Q: The target is a DUF4258 domain-containing protein from Alphaproteobacteria, possibly just one domain of it: MAFSMTRHARERTTARNIPPMIVEMIVEYGDSRECGAGARSYVLTGNSMRAIRKVAGKEIAKVIEPYRTQKAYVIENAGRIITAAFAYTH

The starting binder is a nanobody: QVQLQESGGGLVQAGGSLRLSCAASGTTFRLNAVGWYRQAPGKEREFVATITNNGDTNYADSVKGRFTISRDNAKNTVYLQMNSLKPEDTAVYYCAVFDLRRLLSDDPLLYWGQGTQVTVSS

Structure prediction before any mutation:
Amino acid sequence: MAFSMTRHARERTTARNIPPMIVEMIVEYGDSRECGAGARSYVLTGNSMRAIRKVAGKEIAKVIEPYRTQKAYVIENAGRIITAAFAYTH
Amino acid sequence: QVQLQESGGGLVQAGGSLRLSCAASGTTFRLNAVGWYRQAPGKEREFVATITNNGDTNYADSVKGRFTISRDNAKNTVYLQMNSLKPEDTAVYYCAVFDLRRLLSDDPLLYWGQGTQVTVSS
């Protein structure tokens, strides 16, 4: 089953290189941690990919995996996506 | 070690402008996400603006259209241009870097400057 994206997440996302649907997946399944001042970071890990495979299936997980390997990240502050990008690209 | 130093704060009348600067050592702003936060007396530190490593920007609703974040990679410096200032913009403004080298580690991701006071009189 394809995942869905909330209207709020799409309207608040400013990342040009990461589709809003992928931002939602990173927030929903990514490992998160507190950064301070109400900011929280999200990044896909091996555990994230296992969860995606279990819930959404192998083919969806294959589509998402490049975002894990290229270290796509999201930073959220007080319910708002303030950053979504690849941490490192050549 | 990451060190951030803000400058450019001061006293300004409502409707005026200020430009804040943040210079860094021990980190490279071009490779990281950088932001401005502010803390008014008796309130928690709140998000103001960010610029990502790929140049995308984001702003709190309360400052959108009035504030502009920018970066000078050659000087390893980030700016916050603040126009049409209001008394509610009065706060200590902090530069912050999300050091992306730390994304998958237990080390702190977010590093702060010492802050610069902005006071907007009515």
């Amino acid at each position: 089953m394809a995942f869905s994206m909330t209207r709020h997440a799409r309207e608040r996302t400013t990342a040009r290189n990461i589709p809003p649907m992928i931002v939602e997946m990173i927030v929903e399944y990514g490992d998160s941690r507190e950064c301070g001042a109400g900011a929280r970071s999200y990044v896909l890990t091996g555990n994230s990919m296992r969860a995606i495979r279990k819930v959404a299936g192998k083919e969806i997980a294959k589509v998402i995996e490049p975002y894990r390997t290229q270290k796509a990240y999201v930073i959220e502050n007080a319910g708002r996506i303030i950053t979504a990008a690849f941490a490192y690209t050549h | 070690q990451v060190q951030l130093q803000e400058s450019g704060g001061g006293l300004v009348q409502a409707g005026g402008s200020l430009r804040l600067s943040c210079a860094a050592s021990g980190t490279t702003f071009r490779l990281n996400a950088v932001g401005w936060y502010r803390q008014a007396p008796g309130k928690e530190r709140e998000f103001v603006a960010t610029i990502t490593n790929n140049g995308d920007t984001n702003y709190a609703d309360s400052v959108k259209g009035r504030f502009t974040i920018s970066r000078d990679n050659a000087k390893n410096t980030v700016y916050l241009q603040m126009n049409s200032l209001k008394p509610e913009d009065t706060a200590v403004y902090y530069c912050a870097v999300f050091d992306l080298r730390r994304l998958l580690s237990d080390d702190p991701l977010l590093y702060w400057g010492q802050g610069t006071q902005v006071t907007v009189s009515s």

Where do they meet?

A: The site spans target strands carrying R33, C35, V43, Y73 and I82, and loop residues such as T14, R16 and A37. The binder uses CDR2, CDR3 and part of its framework. Numbering is sequential along each chain, with no antibody scheme. All structures and binding effects here are computed, not measured.

Q: With the start as our template, the best design so far, what about N to S at position 58, L to I at 103 and L to G at 104?

A: Predicted affinity falls sharply, and no reliable pose emerges. In the template, CDR2's N58 hydrogen-bonds to target T14, while the CDR3 leucines cover target Y73 and V43. Glycine has no side chain to offer V43, though blame cannot be assigned.

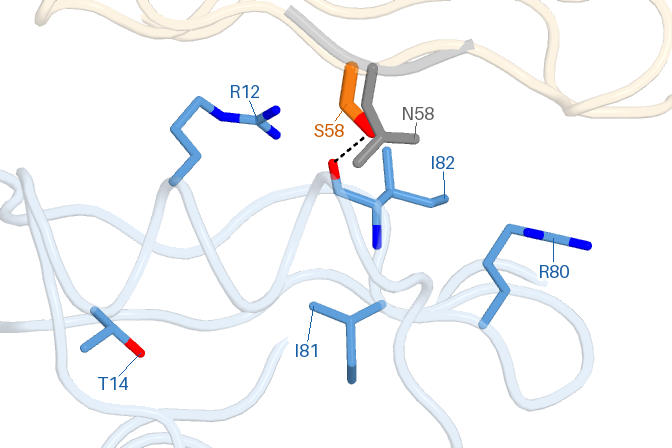
N to S at 58 near target T14 and I82, with old side chains gray, new ones orange and target residues blue. Here and below, any dashes link polar atoms that lie close in one sampled model; the discussion ignores those that don't recur across predictions.

Q: And N to Y at position 53, D to S at 56 and L to V at 103?

A: This is a far poorer predicted binder, with no dependable placement. The changes put at risk N53's hydrogen bonds to target Y73 and the F86 and A87 backbone, and D56's salt bridge with target R16, both in CDR2.

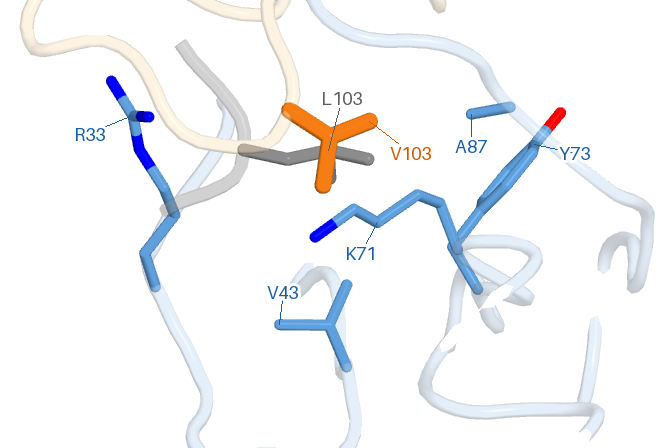
L to V at 103, with target V43 and Y73.

Q: What follows from L to I at position 103 with P to D at 108?

A: The pair is expected to hurt badly, leaving the pose uncertain. CDR3's P108 only grazes target R33, so its rigidity may matter more than its contact.

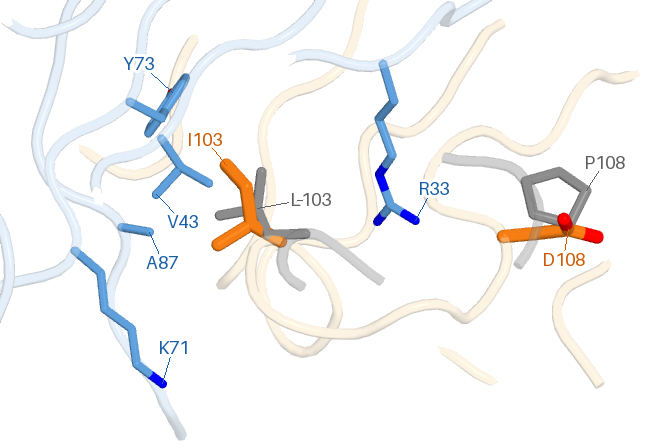
L to I at 103 and P to D at 108, with target R33 and Y73.

Q: How about F to Y at position 98 and D to S at 106, both in CDR3?

A: Predicted affinity is lower. F98 lies against target C35, A39 and I75, whereas the tyrosine keeps only I75. Position 106 brushes target R33 either way, and binder N58 loses its bond to T14.

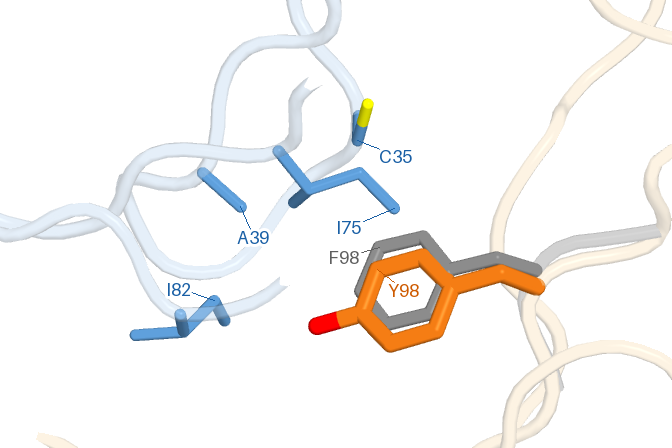
F to Y at 98, with target C35, A39 and I75.

Q: In CDR2, what do T to I at position 57 and N to S at 58 do?

A: The variant is less likely to bind, by the model. Isoleucine loses threonine's faint touch on target T14. The shorter S58 also leaves T14, though it stays against target I82 and bonds to its backbone.

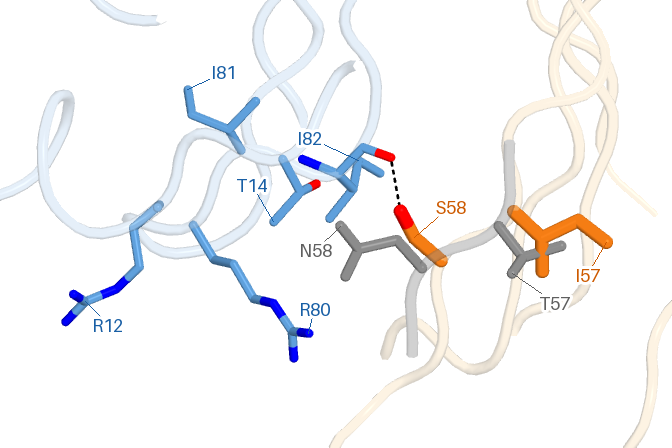
T to I at 57 and N to S at 58, with target T14 and I82.

Q: Suppose we change T to S at position 52, N to M at 53 and F to W at 98?

A: Predicted affinity falls steeply, and the pose cannot be trusted. In the template, CDR2's T52 rests on target T83. Methionine cannot reproduce N53's side-chain hydrogen bonding, and tryptophan may crowd the patch around target I75.

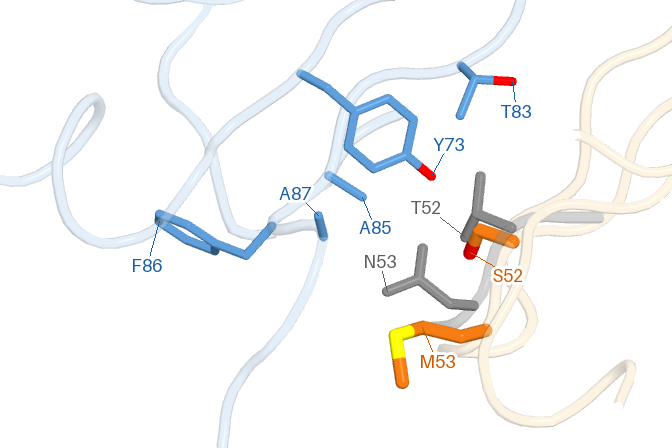
T to S at 52 and N to M at 53, overlaid on the template's pose, with target Y73 and T83.

Q: What about L to I at position 31 and L to Y at 109?

A: They are expected to hurt greatly, with no credible pose. CDR1's L31 has no stable target contact, while CDR3's L109 leans on target C35, where a bulky ring may fit poorly.

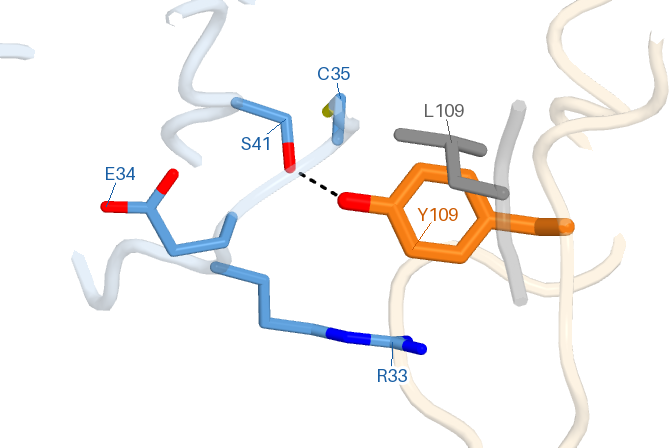
L to Y at 109, with target R33 and C35.

Q: And T to N at position 52 with F to Y at 98?

A: Predicted affinity rises, and this variant becomes the template. Where threonine simply rests on target T83, N52 hydrogen-bonds to it and to the A84 backbone. Y98 keeps phenylalanine's contacts, and binder N54 gains a bond to target N17, although some other CDR2 bonds disappear. Asparagine's amide plausibly suits this strand, but neither change is isolated.

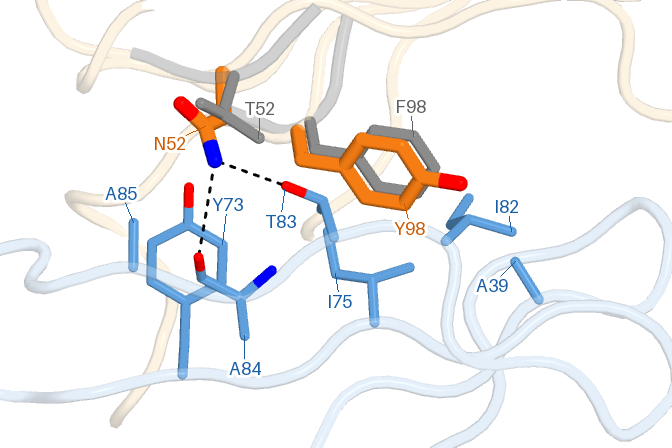
T to N at 52 and F to Y at 98, with target I75, T83 and A84.

Q: How do D to R at position 56 and L to F at 110 fare?

A: They give a much poorer predicted binder. R56 bonds to target N17 but forfeits the salt bridge, bringing positive charge toward target R16. In CDR3, F110 covers target C35 and G36 as leucine does, so the charge reversal is the likelier cause.

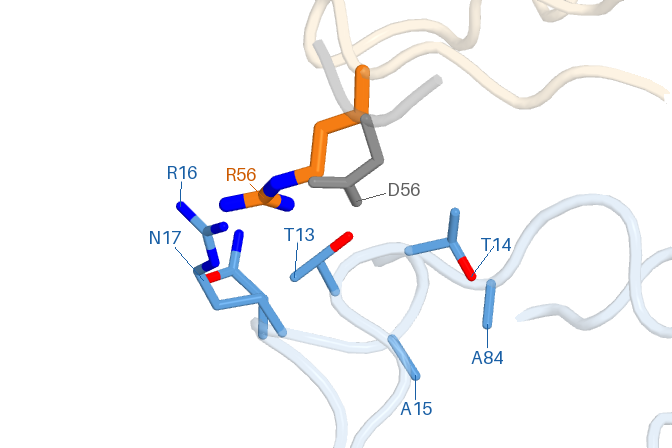
D to R at 56, with target R16 and N17.

Q: What of L to F at position 31, N to D at 54 and P to D at 108?

A: Predicted affinity is far lower, and the placement is unreliable. In the template, L31 skims target H90 and CDR2's N54 bonds to target R16 and N17. The earlier variant with D108 also loses its pose, which casts suspicion on replacing proline.

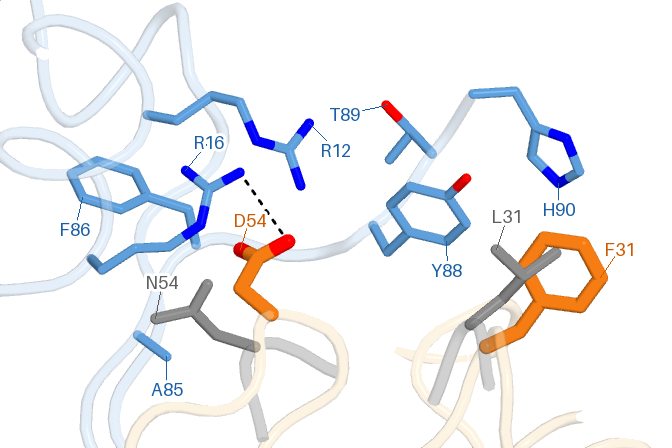
L to F at 31 and N to D at 54, with target R16 and H90.

Q: And L to F at position 31 with L to I at 103?

A: This is a poorer predicted binder. Both positions keep their partners, target H90 and Y73, so direct contacts explain little. Elsewhere, binder N54 lets go of target N17, and binder Y98 of A39.

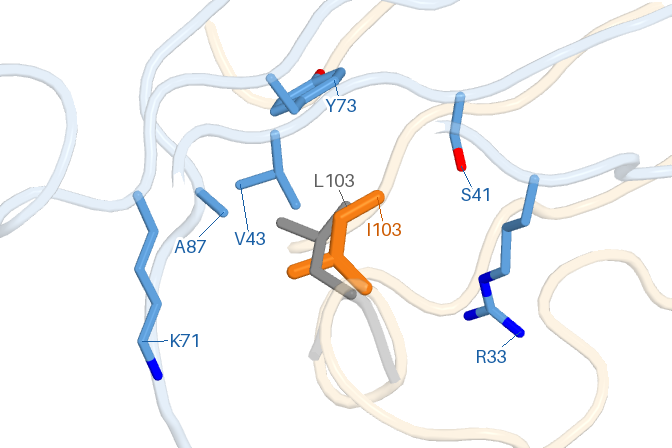
L to I at 103, with target V43 and Y73.

Q: What happens with D to P at position 56 and T to E at 57?

A: Predicted affinity falls a long way. Uncharged proline cannot form the salt bridge and hardly reaches target R16, while E57 loses threonine's backbone bond to target T13.

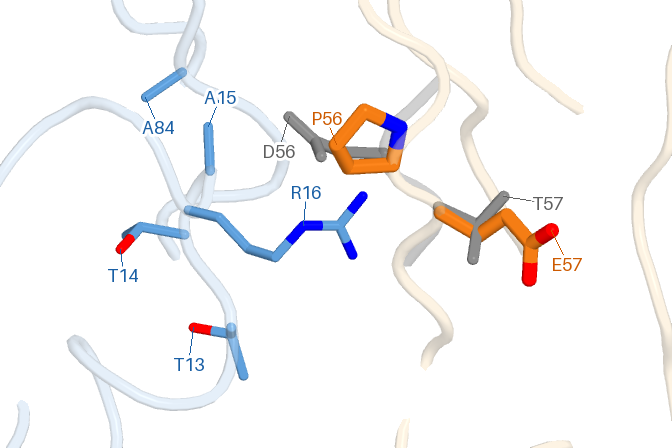
D to P at 56 and T to E at 57, with target T13 and R16.

Q: How about L to F at position 31, N to D at 54 and N to S at 58?

A: This is a better predicted binder, and it takes over as the template. D54 lies against target R16 and still bonds to N17, while binder D56 gains contact with A15 and a bond to R16's backbone. S58 keeps touching target I82 but drops asparagine's hydrogen bonds, and F31 remains peripheral. Extra negative charge near R16 may help, yet F31 and D54 also appear in a much poorer variant with D108, so context matters.

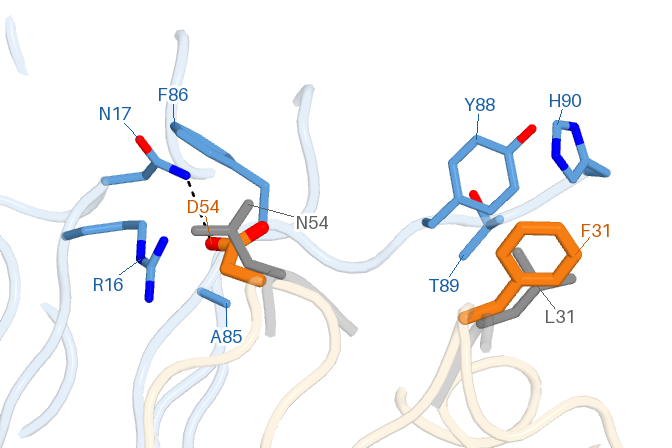
L to F at 31 and N to D at 54, with target R16, N17 and H90.

Q: What do D to N at position 56 and L to N at 110 bring?

A: The variant is much less likely to bind, by the model. N56 has aspartate's shape without its charge, and trades the R16 contacts for a bond to target T14's backbone. Binder D54 also leaves R16 and N17. N110 adds a bond to target C35's backbone, apparently too little compensation.

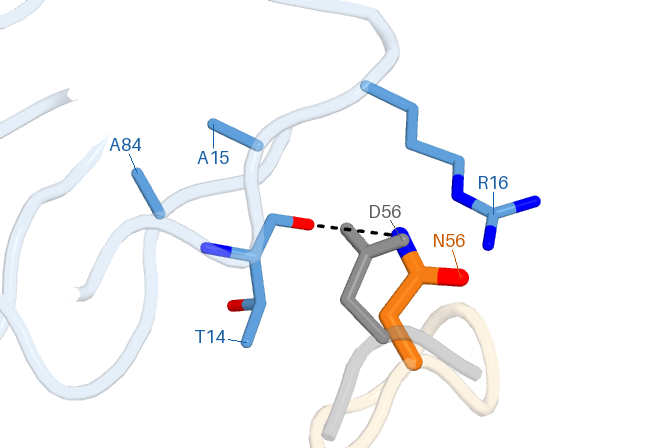
D to N at 56, with target T14 and R16.

Q: And D to Q at position 56 with S to K at 58?

A: Predicted affinity is lower. Neutral Q56 bonds to target N17 instead of pairing with R16, and binder D54 loses both residues. K58 touches target I82 as serine does.

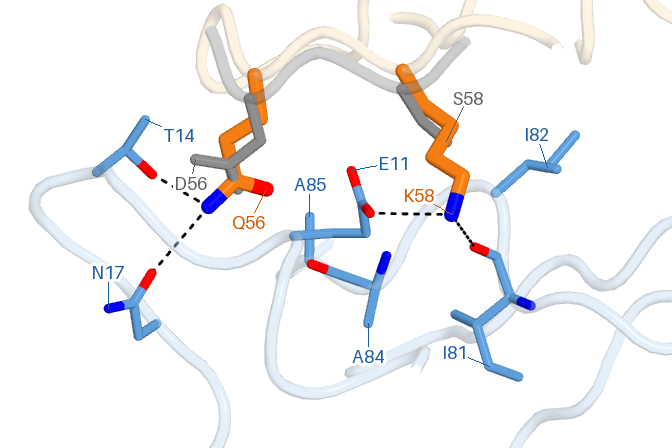
D to Q at 56 and S to K at 58, with target N17 and I82.

Q: What about N to F at position 52 and T to S at 57?

A: These are expected to hurt severely, and no convincing pose forms. T57 only skims target T14, so the likelier problem is a large ring unable to supply N52's bonds to target T83 and A84.

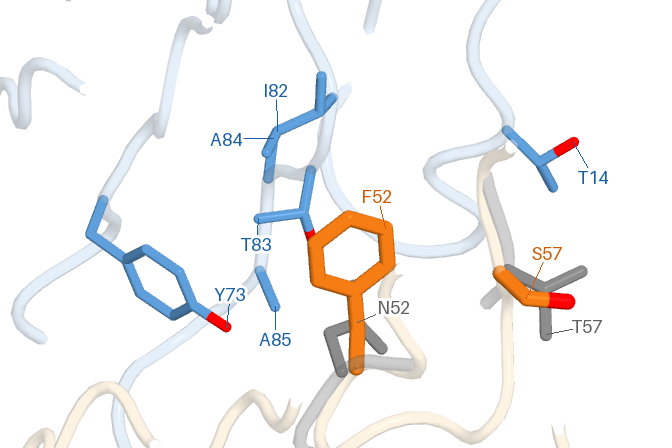
N to F at 52 and T to S at 57, overlaid on the template's pose, with target T14, T83 and A84.

Q: Suppose we change F to E at position 31, L to V at 103 and L to Y at 104?

A: Predicted affinity falls. E31 meets target Y88, and Y104 keeps target V43 and K71 while adding a bond to L44's backbone. However, the shorter V103 leaves target Y73 for V43, which may outweigh those gains.

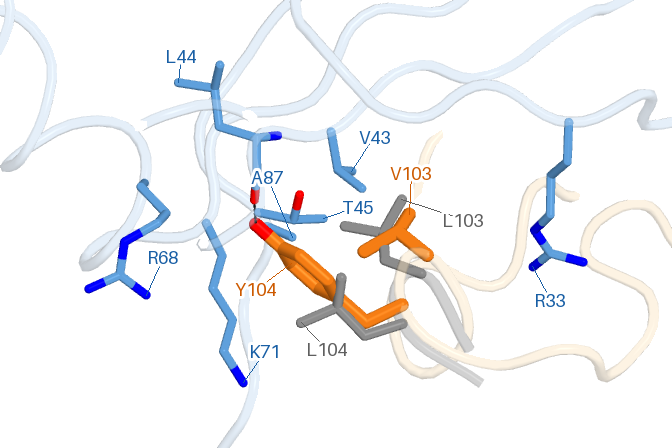
L to V at 103 and L to Y at 104, with target V43, L44 and K71.

Q: How do T to G at position 50, D to V at 54 and S to T at 58 fare?

A: They make a far poorer predicted binder. In CDR2, G50 loses threonine's contact with target I82, and nonpolar V54 abandons target R16 and N17. T58 gains bonds to target R12 and the I82 backbone, seemingly not enough.

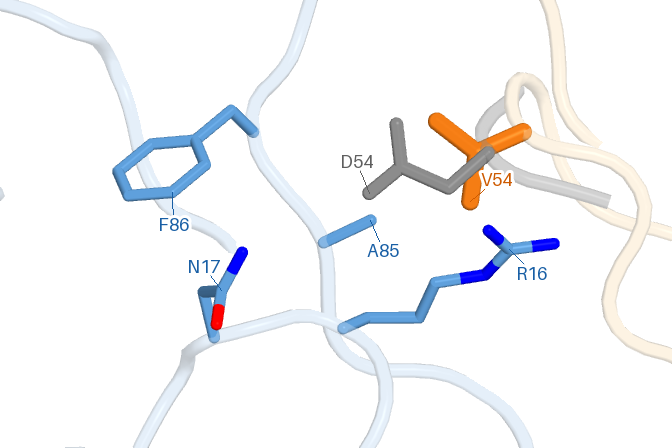
D to V at 54, with target R16 and N17.

Q: And N to R at position 53, T to A at 57 and L to I at 103?

A: Predicted affinity is much lower, with no trustworthy pose. N53 bonds to target Y73 and the F86 backbone, and arginine is probably too long to stand in, though the other changes may contribute.

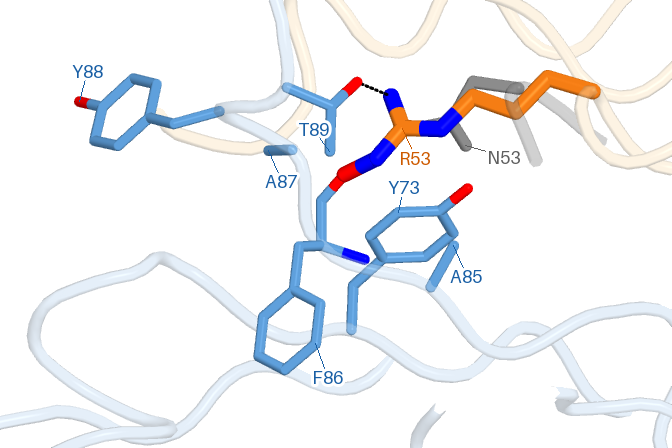
N to R at 53, with target Y73 and F86.

Q: Which design comes out best?

A: The template carrying F31, N52, D54, S58 and Y98, a far better predicted binder than the start, with a confidently modelled interface: QVQLQESGGGLVQAGGSLRLSCAASGTTFRFNAVGWYRQAPGKEREFVATINNDGDTSYADSVKGRFTISRDNAKNTVYLQMNSLKPEDTAVYYCAVYDLRRLLSDDPLLYWGQGTQVTVSS

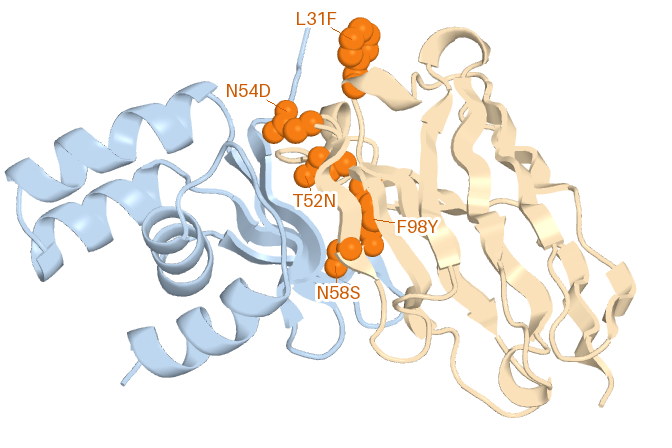
The final complex, target pale blue and binder pale orange, with side chains that differ from the start as orange spheres.

Q: What does this target want from a binder?

A: Changes come in groups, so each preference is an inference. In CDR2, the predictions favor compact polar side chains: N52 for target T83 and A84, N53 for Y73 and the F86 backbone, and acidic D54 and D56 beside R16. Binder F47, T50 and S58 meet target I82.

In CDR3, they favor largely nonpolar cover: an aromatic at 98 against target I75, leucines at 100 and 103 against Y73, at 104 against V43, and at 109 and 110 against C35. The loop's backbone bonds to target R33, and framework Y37, R45 and W112 surround target A37.

The predictions argue against removing the negative charge at 56, bulky replacements at 52 or 53, isoleucine or valine at 103, and aspartate in place of P108.